Mutations in a nanobody modelled against a Campylobacterota nucleotidyl transferase domain protein

The surface covered by the binder was almost wholly helical, mixing tyrosines and leucines with glutamates, arginines and small residues. It belonged to a polymerase nucleotidyl transferase domain-containing protein from Campylobacterota, and the binder was a nanobody (VHH). All structures and effects described here came from computational prediction, and none was measured.

Target sequence: MPDKNQILSTLRAYKEEYGNRYGIEEIGIFGSYARGDAKEDSDVDIFLKLRHSNLFLLSRIRIELEELLGIHTDLVQLRERMNQSLKKHIEQEAISA

Starting nanobody: QVQLQESGGGLVQPGGSLRLSCAASGSNFIILRMGWYRQVPGKERELVATIDIGGYPNFADSARGRFTISRGNAKNTVYLQMNNLKPEDTAVYYCWSAFSGGGLRDTWGQGTQVTVSS

Modelled complex:
Amino acid sequence: MPDKNQILSTLRAYKEEYGNRYGIEEIGIFGSYARGDAKEDSDVDIFLKLRHSNLFLLSRIRIELEELLGIHTDLVQLRERMNQSLKKHIEQEAISA
Amino acid sequence: QVQLQESGGGLVQPGGSLRLSCAASGSNFIILRMGWYRQVPGKERELVATIDIGGYPNFADSARGRFTISRGNAKNTVYLQMNNLKPEDTAVYYCWSAFSGGGLRDTWGQGTQVTVSS
């Protein structure tokens, strides 16, 4: 099970290498790994901000991050128009890479 | 730190084929991209091919159509299959990798000689 710092370092390198190609403005973690209470079977909850999004790109990023991290990964795009309770919850826990 | 070990170079006749291999080793690293460059004495290293974590290749014009690049079952290994080799492909081939090791970093292998001659 990778720790929080290894996850953040990997997300940082991913953004540096692929961020311009994919239009990644921000990427980070929330949820149990951000809080420090993740368990062996916990998913890694990742948020990102994209300049331009589509379902193919989101799916591709999720698959690539799962491969890099070796852990099941949930990916949430932060948008202006989304469920505001969810957005607030994510932003309260968010740790940017 | 990441170390790259190439193999598979050698002497081949024009029209022949070679398969280069490169394996990454070390501690606390994650490979983000791997590939191959080549260098003829007196010239700068030039791109041959790279492959990203999603399996998407990028080729120099001189390699496109004749070479293929693939990742091994272990994500730390890359192969370059070179077909229909020409004398102008003669060079030292260097494995290259971009990786996460406390930030984005890169490294080079020691190089392997490929010679295409009658």

Residues are numbered sequentially along each chain, without an antibody numbering scheme. All mutations were in the binder, and each mutant was built on and compared with the running best. This was initially the starting nanobody, which could not be placed reliably on the target.

(1) Changing Arg33 to Gly in CDR1 lowered predicted affinity. The mutation removed a long, positive side chain, but neither version had a dependable pose, so no contact could explain the result.

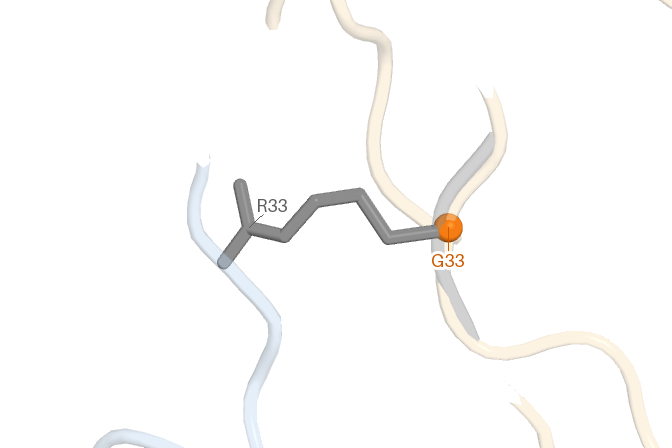
Arg33 to Gly, with the old binder laid onto the new pose and no target residue near enough to draw; close-ups show old side chains in gray, new ones in orange and target residues in blue. Dashes in these pictures mark polar contacts in a single prediction; a bond that most other predictions lack is treated as absent in the text.

(2) Ile31 to Tyr in CDR1, combined with Leu104 to His in CDR3, had a negative predicted effect. Both replaced aliphatic side chains with more polar rings. The binding position remained uncertain, leaving the cause unclear.

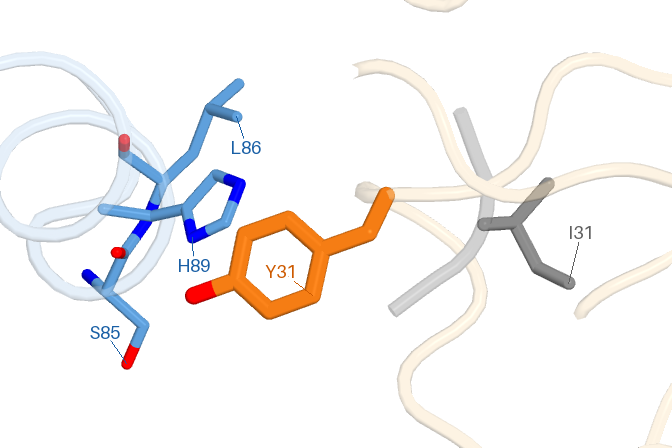
Ile31 to Tyr near target Ser85, Leu86 and His89, with the old binder laid onto the new pose.

(3) With Arg33 to Asn, predicted affinity fell, and again no reliable complex emerged. A neutral amide, like glycine, did less well than arginine, suggesting that length or positive charge was useful here.

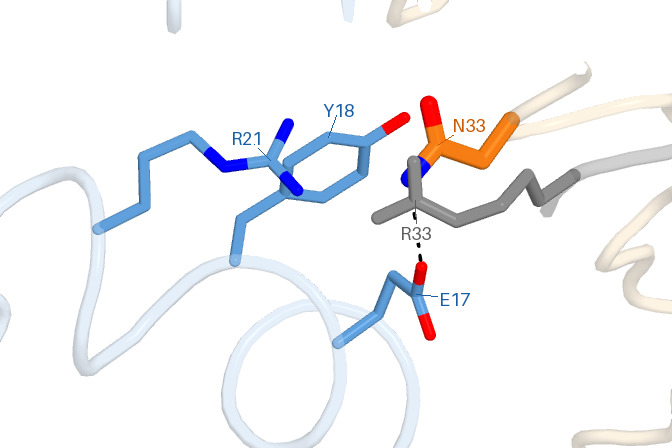
Arg33 to Asn beside target Glu17, Tyr18 and Arg21.

(4) Ile30 to Val in CDR1 and Asp106 to Glu in CDR3 raised predicted affinity, and both entered the running best. A credible pose now appeared, with Val30 against target Leu68, a natural pairing of hydrophobic side chains. Glu106 made no consistent contact, although the contributions of the two mutations could not be separated.

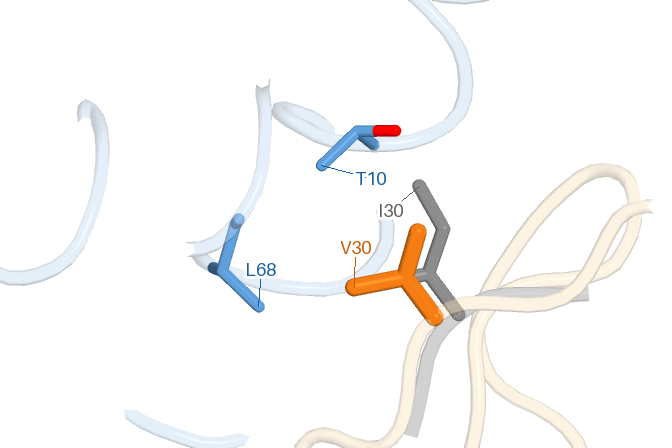
Ile30 to Val beside target Thr10 and Leu68.

(5) When Arg33 to Gly was paired with Leu104 to Ser, predicted affinity fell sharply and the pose became unreliable. Arg33 had formed a salt bridge with target Glu17, despite lying near the like charge of Arg21. Leu104 had rested on target Ala13, Glu16 and Glu17, with a backbone hydrogen bond to Glu16. Losing the salt bridge plausibly contributed, since Gly33 had also been unfavorable alone.

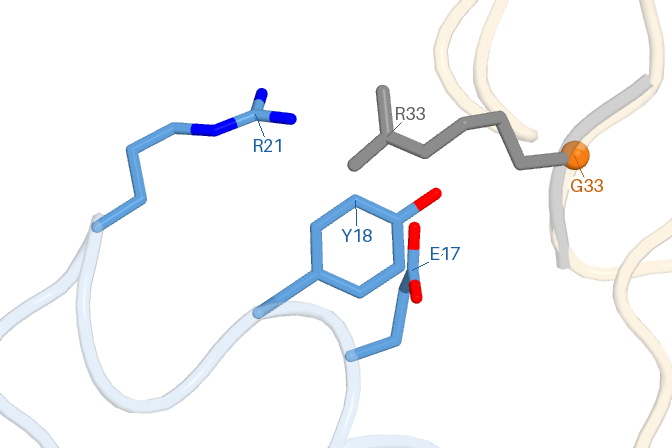
Arg33 to Gly near target Glu17, Tyr18 and Arg21, with the mutant laid onto the earlier pose.

(6) The predicted effect of Asn28 to Phe in CDR1, with Ile53 to Val and Pro57 to Thr in CDR2, was positive, and all three were retained. Val53 preserved isoleucine's packing against target Tyr18, Glu64 and Leu68 and its backbone hydrogen bond to Tyr18. Positions 28 and 57 had no stable contacts before or after. Elsewhere, binder Phe29 reached target Gln6 and binder Lys75 reached Glu67, while binder Leu32 left Leu68, so the gain may have reflected a small shift in seating.

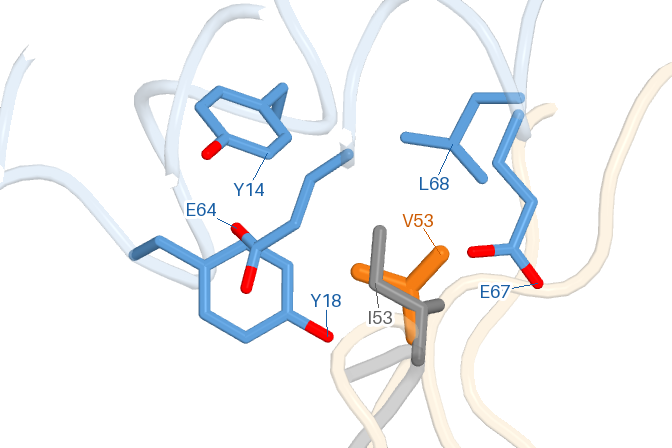
Ile53 to Val among target Tyr14, Tyr18, Glu64, Glu67 and Leu68.

(7) Asp52 to Asn, Val53 to Asn and Gly54 to Lys, all in CDR2, caused a large fall in predicted affinity and left no trustworthy pose. Asp52 had lain against target Tyr18 and formed a salt bridge with Arg21, which a neutral amide cannot do. Asn53 made a hydrophobic contact point polar, and Lys54 added bulk where glycine had only grazed target Glu64. Any of these could have been responsible.

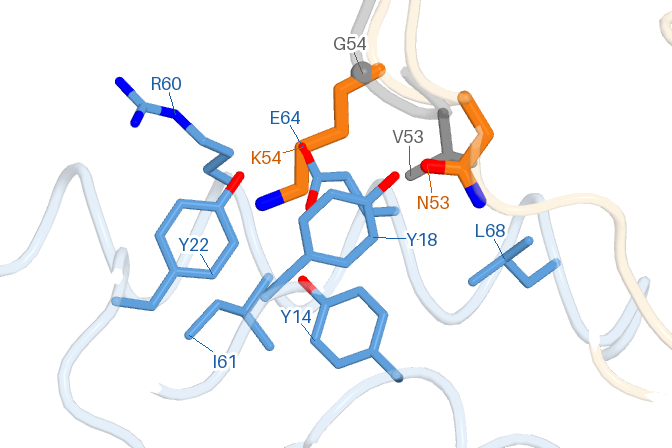
Val53 to Asn and Gly54 to Lys near target Tyr18, Glu64 and Leu68, with the mutant laid onto the earlier pose.

(8) For Ile31 to Glu in CDR1 with Ala98 to Pro in CDR3, the predicted effect was strongly negative, and the placement became doubtful. Ile31 had only brushed target Leu68, and Ala98 target Glu17. Such light contacts explained little, though added charge near a leucine or proline's backbone constraint may have mattered.

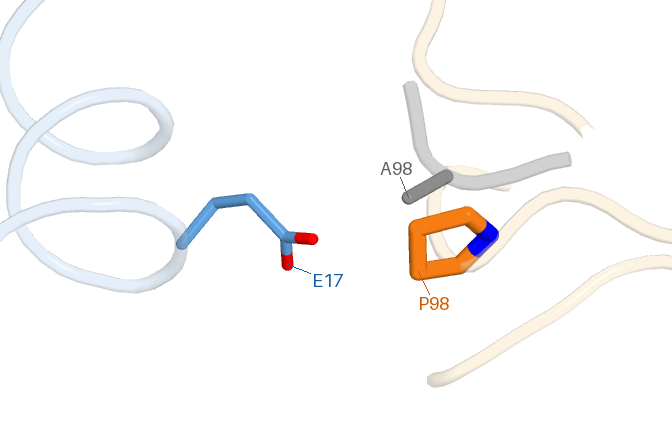
Ala98 to Pro near target Glu17, with the mutant laid onto the earlier pose.

(9) Combining Val30 to Pro, Asp52 to Asn and Ser100 to Ala sent predicted affinity steeply down, with no dependable complex. Proline replaced the valine that met target Leu68, Asn52 lacked the charge that paired with Arg21, and Ala100 in CDR3 lacked the hydroxyl for hydrogen bonding to target Ser9. Asn52 had now appeared in two heavy losses, though never alone.

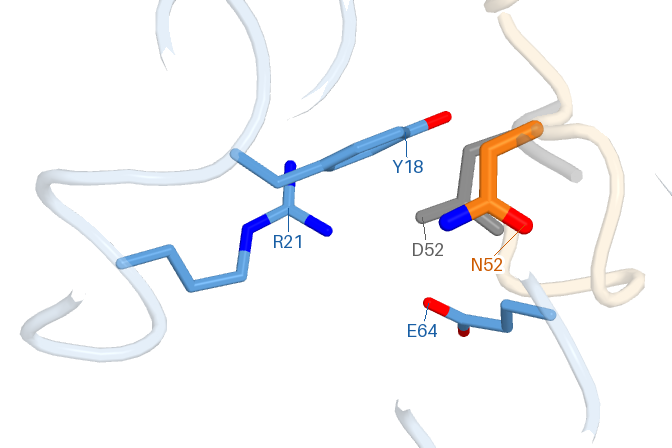
Asp52 to Asn near target Tyr18, Arg21 and Glu64, with the mutant laid onto the earlier pose.

(10) Leu32 to Gln, Arg33 to Lys and Leu104 to Arg greatly reduced predicted affinity, and the binder could no longer be positioned with confidence. In CDR1, Leu32 had packed against target Ala13, Tyr14 and Tyr18, with a backbone hydrogen bond to Tyr18, and polar glutamine probably suited this patch poorly. Lys33 kept the charge that had paired with target Glu17, and Arg104 added one near Glu16, but their individual effects were unknown.

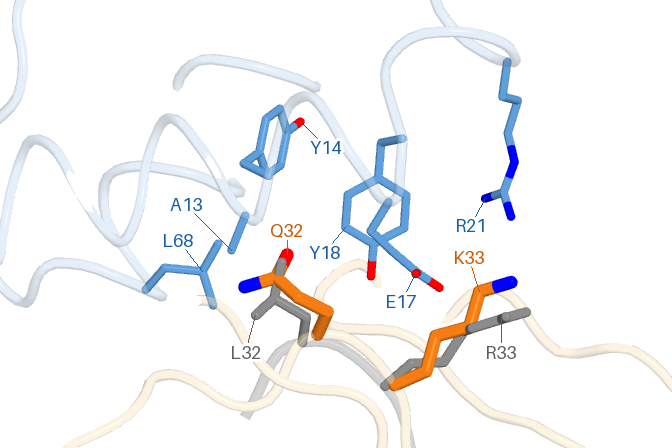
Leu32 to Gln and Arg33 to Lys near target Ala13, Tyr14, Glu17 and Tyr18, with the mutant laid onto the earlier pose.

(11) Val30 to Ile, Leu32 to Ser and Val53 to Ile had a large negative predicted effect, leaving the pose unresolved. Two mutations restored starting residues at positions facing target Leu68, and Ile53 had previously made the same contacts as valine. Ser32, too small and polar to replace leucine against the target tyrosines, was a likely cause, although Ile30 could also have contributed.

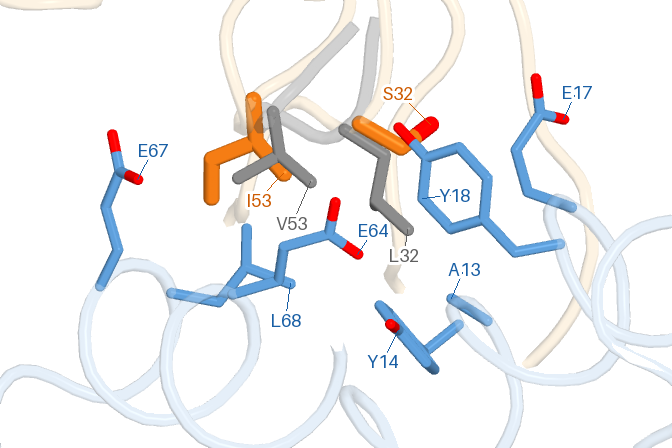
Val53 to Ile and Leu32 to Ser near target Tyr14, Tyr18 and Leu68, with the mutant laid onto the earlier pose.

(12) After Gly55 to Asp in CDR2, predicted affinity rose, and this mutant became the running best. Neither residue touched the target consistently, so the benefit was presumably indirect, perhaps through loop shape. Binder Leu32 regained target Leu68, and the Gly54 backbone formed a hydrogen bond to Glu67. Meanwhile the Phe29 and Lys75 contacts lapsed, as did the hydrogen bond from Val53 to target Tyr18.

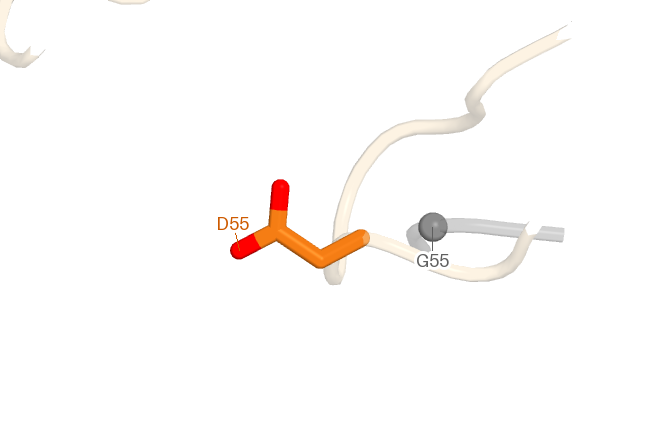
Gly55 to Asp, with no target residue near enough to draw.

(13) With Leu32 to Ser, Ser100 to Thr and Leu104 to Arg, predicted affinity dropped heavily and no convincing pose remained. Ser100 had been hydrogen bonded to target Ser9, including its backbone; threonine kept the hydroxyl but added a methyl group. Ser32 could hardly fill leucine's place among target Ala13, Glu17, Tyr18 and Leu68. Every polar replacement at position 32 had accompanied a large loss, though Arg104 was also present in two of those mutants.

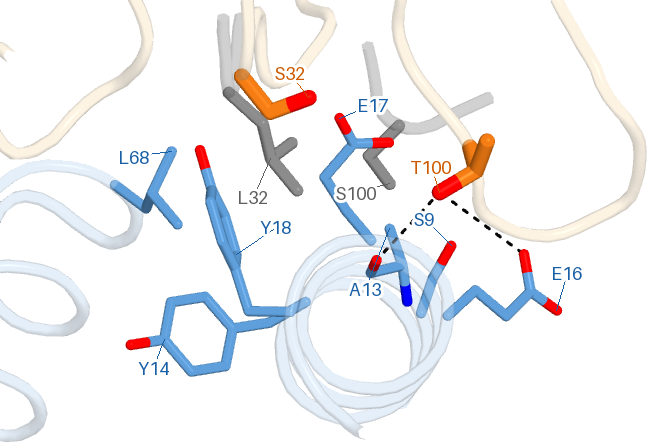
Leu32 to Ser and Ser100 to Thr near target Ser9, Ala13, Tyr18 and Leu68.

(14) Phe28 to Tyr and Tyr56 to Leu left predicted affinity essentially unchanged, and neither was kept. Both rings at position 28 merely skimmed target Gln6. In CDR2, Tyr56 had packed against target Arg60 and Glu64, whereas leucine touched these and Tyr22 only lightly, suggesting a tolerant edge of the interface.

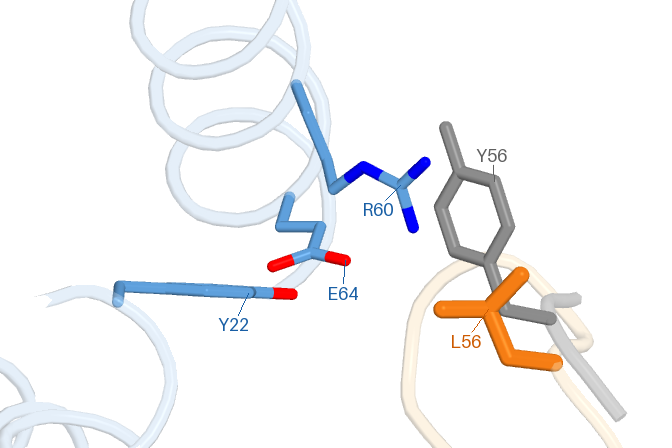
Tyr56 to Leu beside target Tyr22, Arg60 and Glu64.

(15) Leu32 to Ile together with Leu104 to Asp had a positive predicted effect, and both were carried forward. Ile32 preserved leucine's packing and its backbone hydrogen bond to target Tyr18, consistent with a need for aliphatic bulk. Asp104 gave up leucine's contacts with target Ala13, Glu16 and Glu17, so these were evidently dispensable here. Binder Phe29 settled against target Pro2, Gln6 and Leu69, perhaps offsetting the loss of the hydrogen bonds from Gly54 to Glu67 and from Ser100 to Ser9.

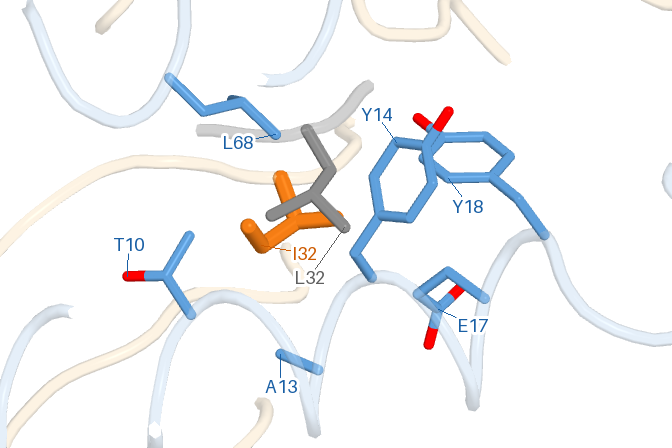
Leu32 to Ile among target Ala13, Tyr14, Glu17, Tyr18 and Leu68.

(16) Ile31 to Pro with Phe99 to Gln in CDR3 produced a steep fall in predicted affinity and an uncertain pose. Ile31 had been in marginal contact with target Leu68, and Phe99 with Ala13. These contacts did not account for the loss, and the two residues may instead have supported their loops.

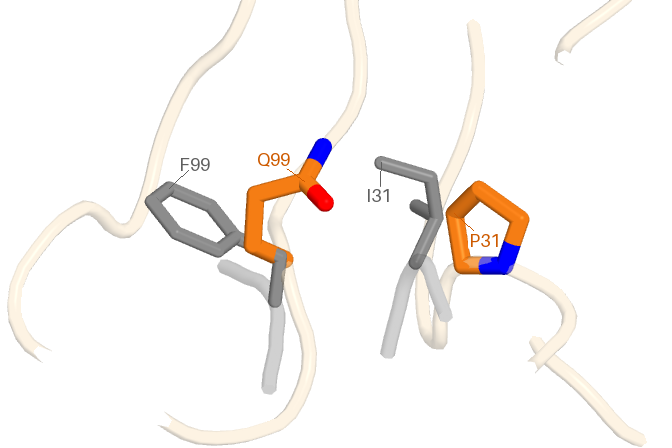
Phe99 to Gln and Ile31 to Pro, with no target residue near enough to draw.

The best design overall was mutant 15, with a confidently modelled interface and far higher predicted affinity than the start. It carried Phe28, Val30, Ile32, Val53, Asp55, Thr57, Asp104 and Glu106.

Final nanobody: QVQLQESGGGLVQPGGSLRLSCAASGSFFVIIRMGWYRQVPGKERELVATIDVGDYTNFADSARGRFTISRGNAKNTVYLQMNNLKPEDTAVYYCWSAFSGGGDRETWGQGTQVTVSS

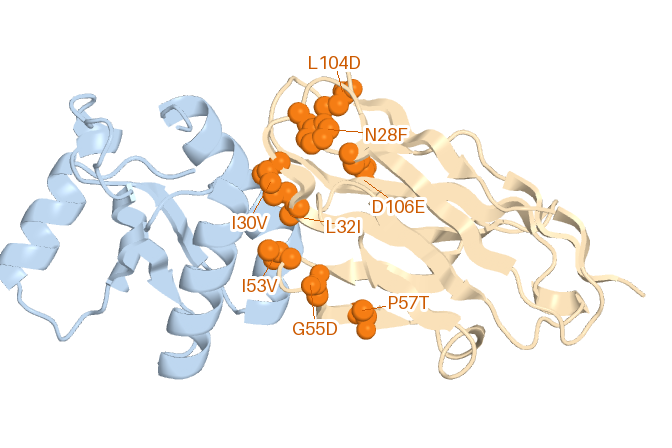
The whole final complex, with the target in pale blue, the binder in pale orange and side chains that differ from the start as orange spheres.

For this target, the predictions favored a hydrophobic center ringed by complementary charges. Aliphatic side chains at binder positions 30, 32 and 53 covered target Leu68, with Ile32 and Val53 also packing on Tyr18 and hydrogen bonding to it through their backbones. Aromatic Phe29 extended the cover to Pro2, Gln6 and Leu69.

Around this center, binder Arg33 paired with target Glu17, Asp52 with Arg21, Arg105 with Glu16, and the framework residues Arg71 and Lys75 with Glu67. Small residues fitted the target's Ser9 and Thr10, with Ser100 hydrogen bonding to Thr10 and the Gly101 backbone to Ser9. Several of these binder positions were never mutated, so their importance was inferred from the structure alone.

The predictions argued against removing the charge at position 33. Less firmly, because the mutations came in groups, they also disfavored polar side chains at 32 or 53, a neutral residue at 52, and proline at 30, 31 or 98.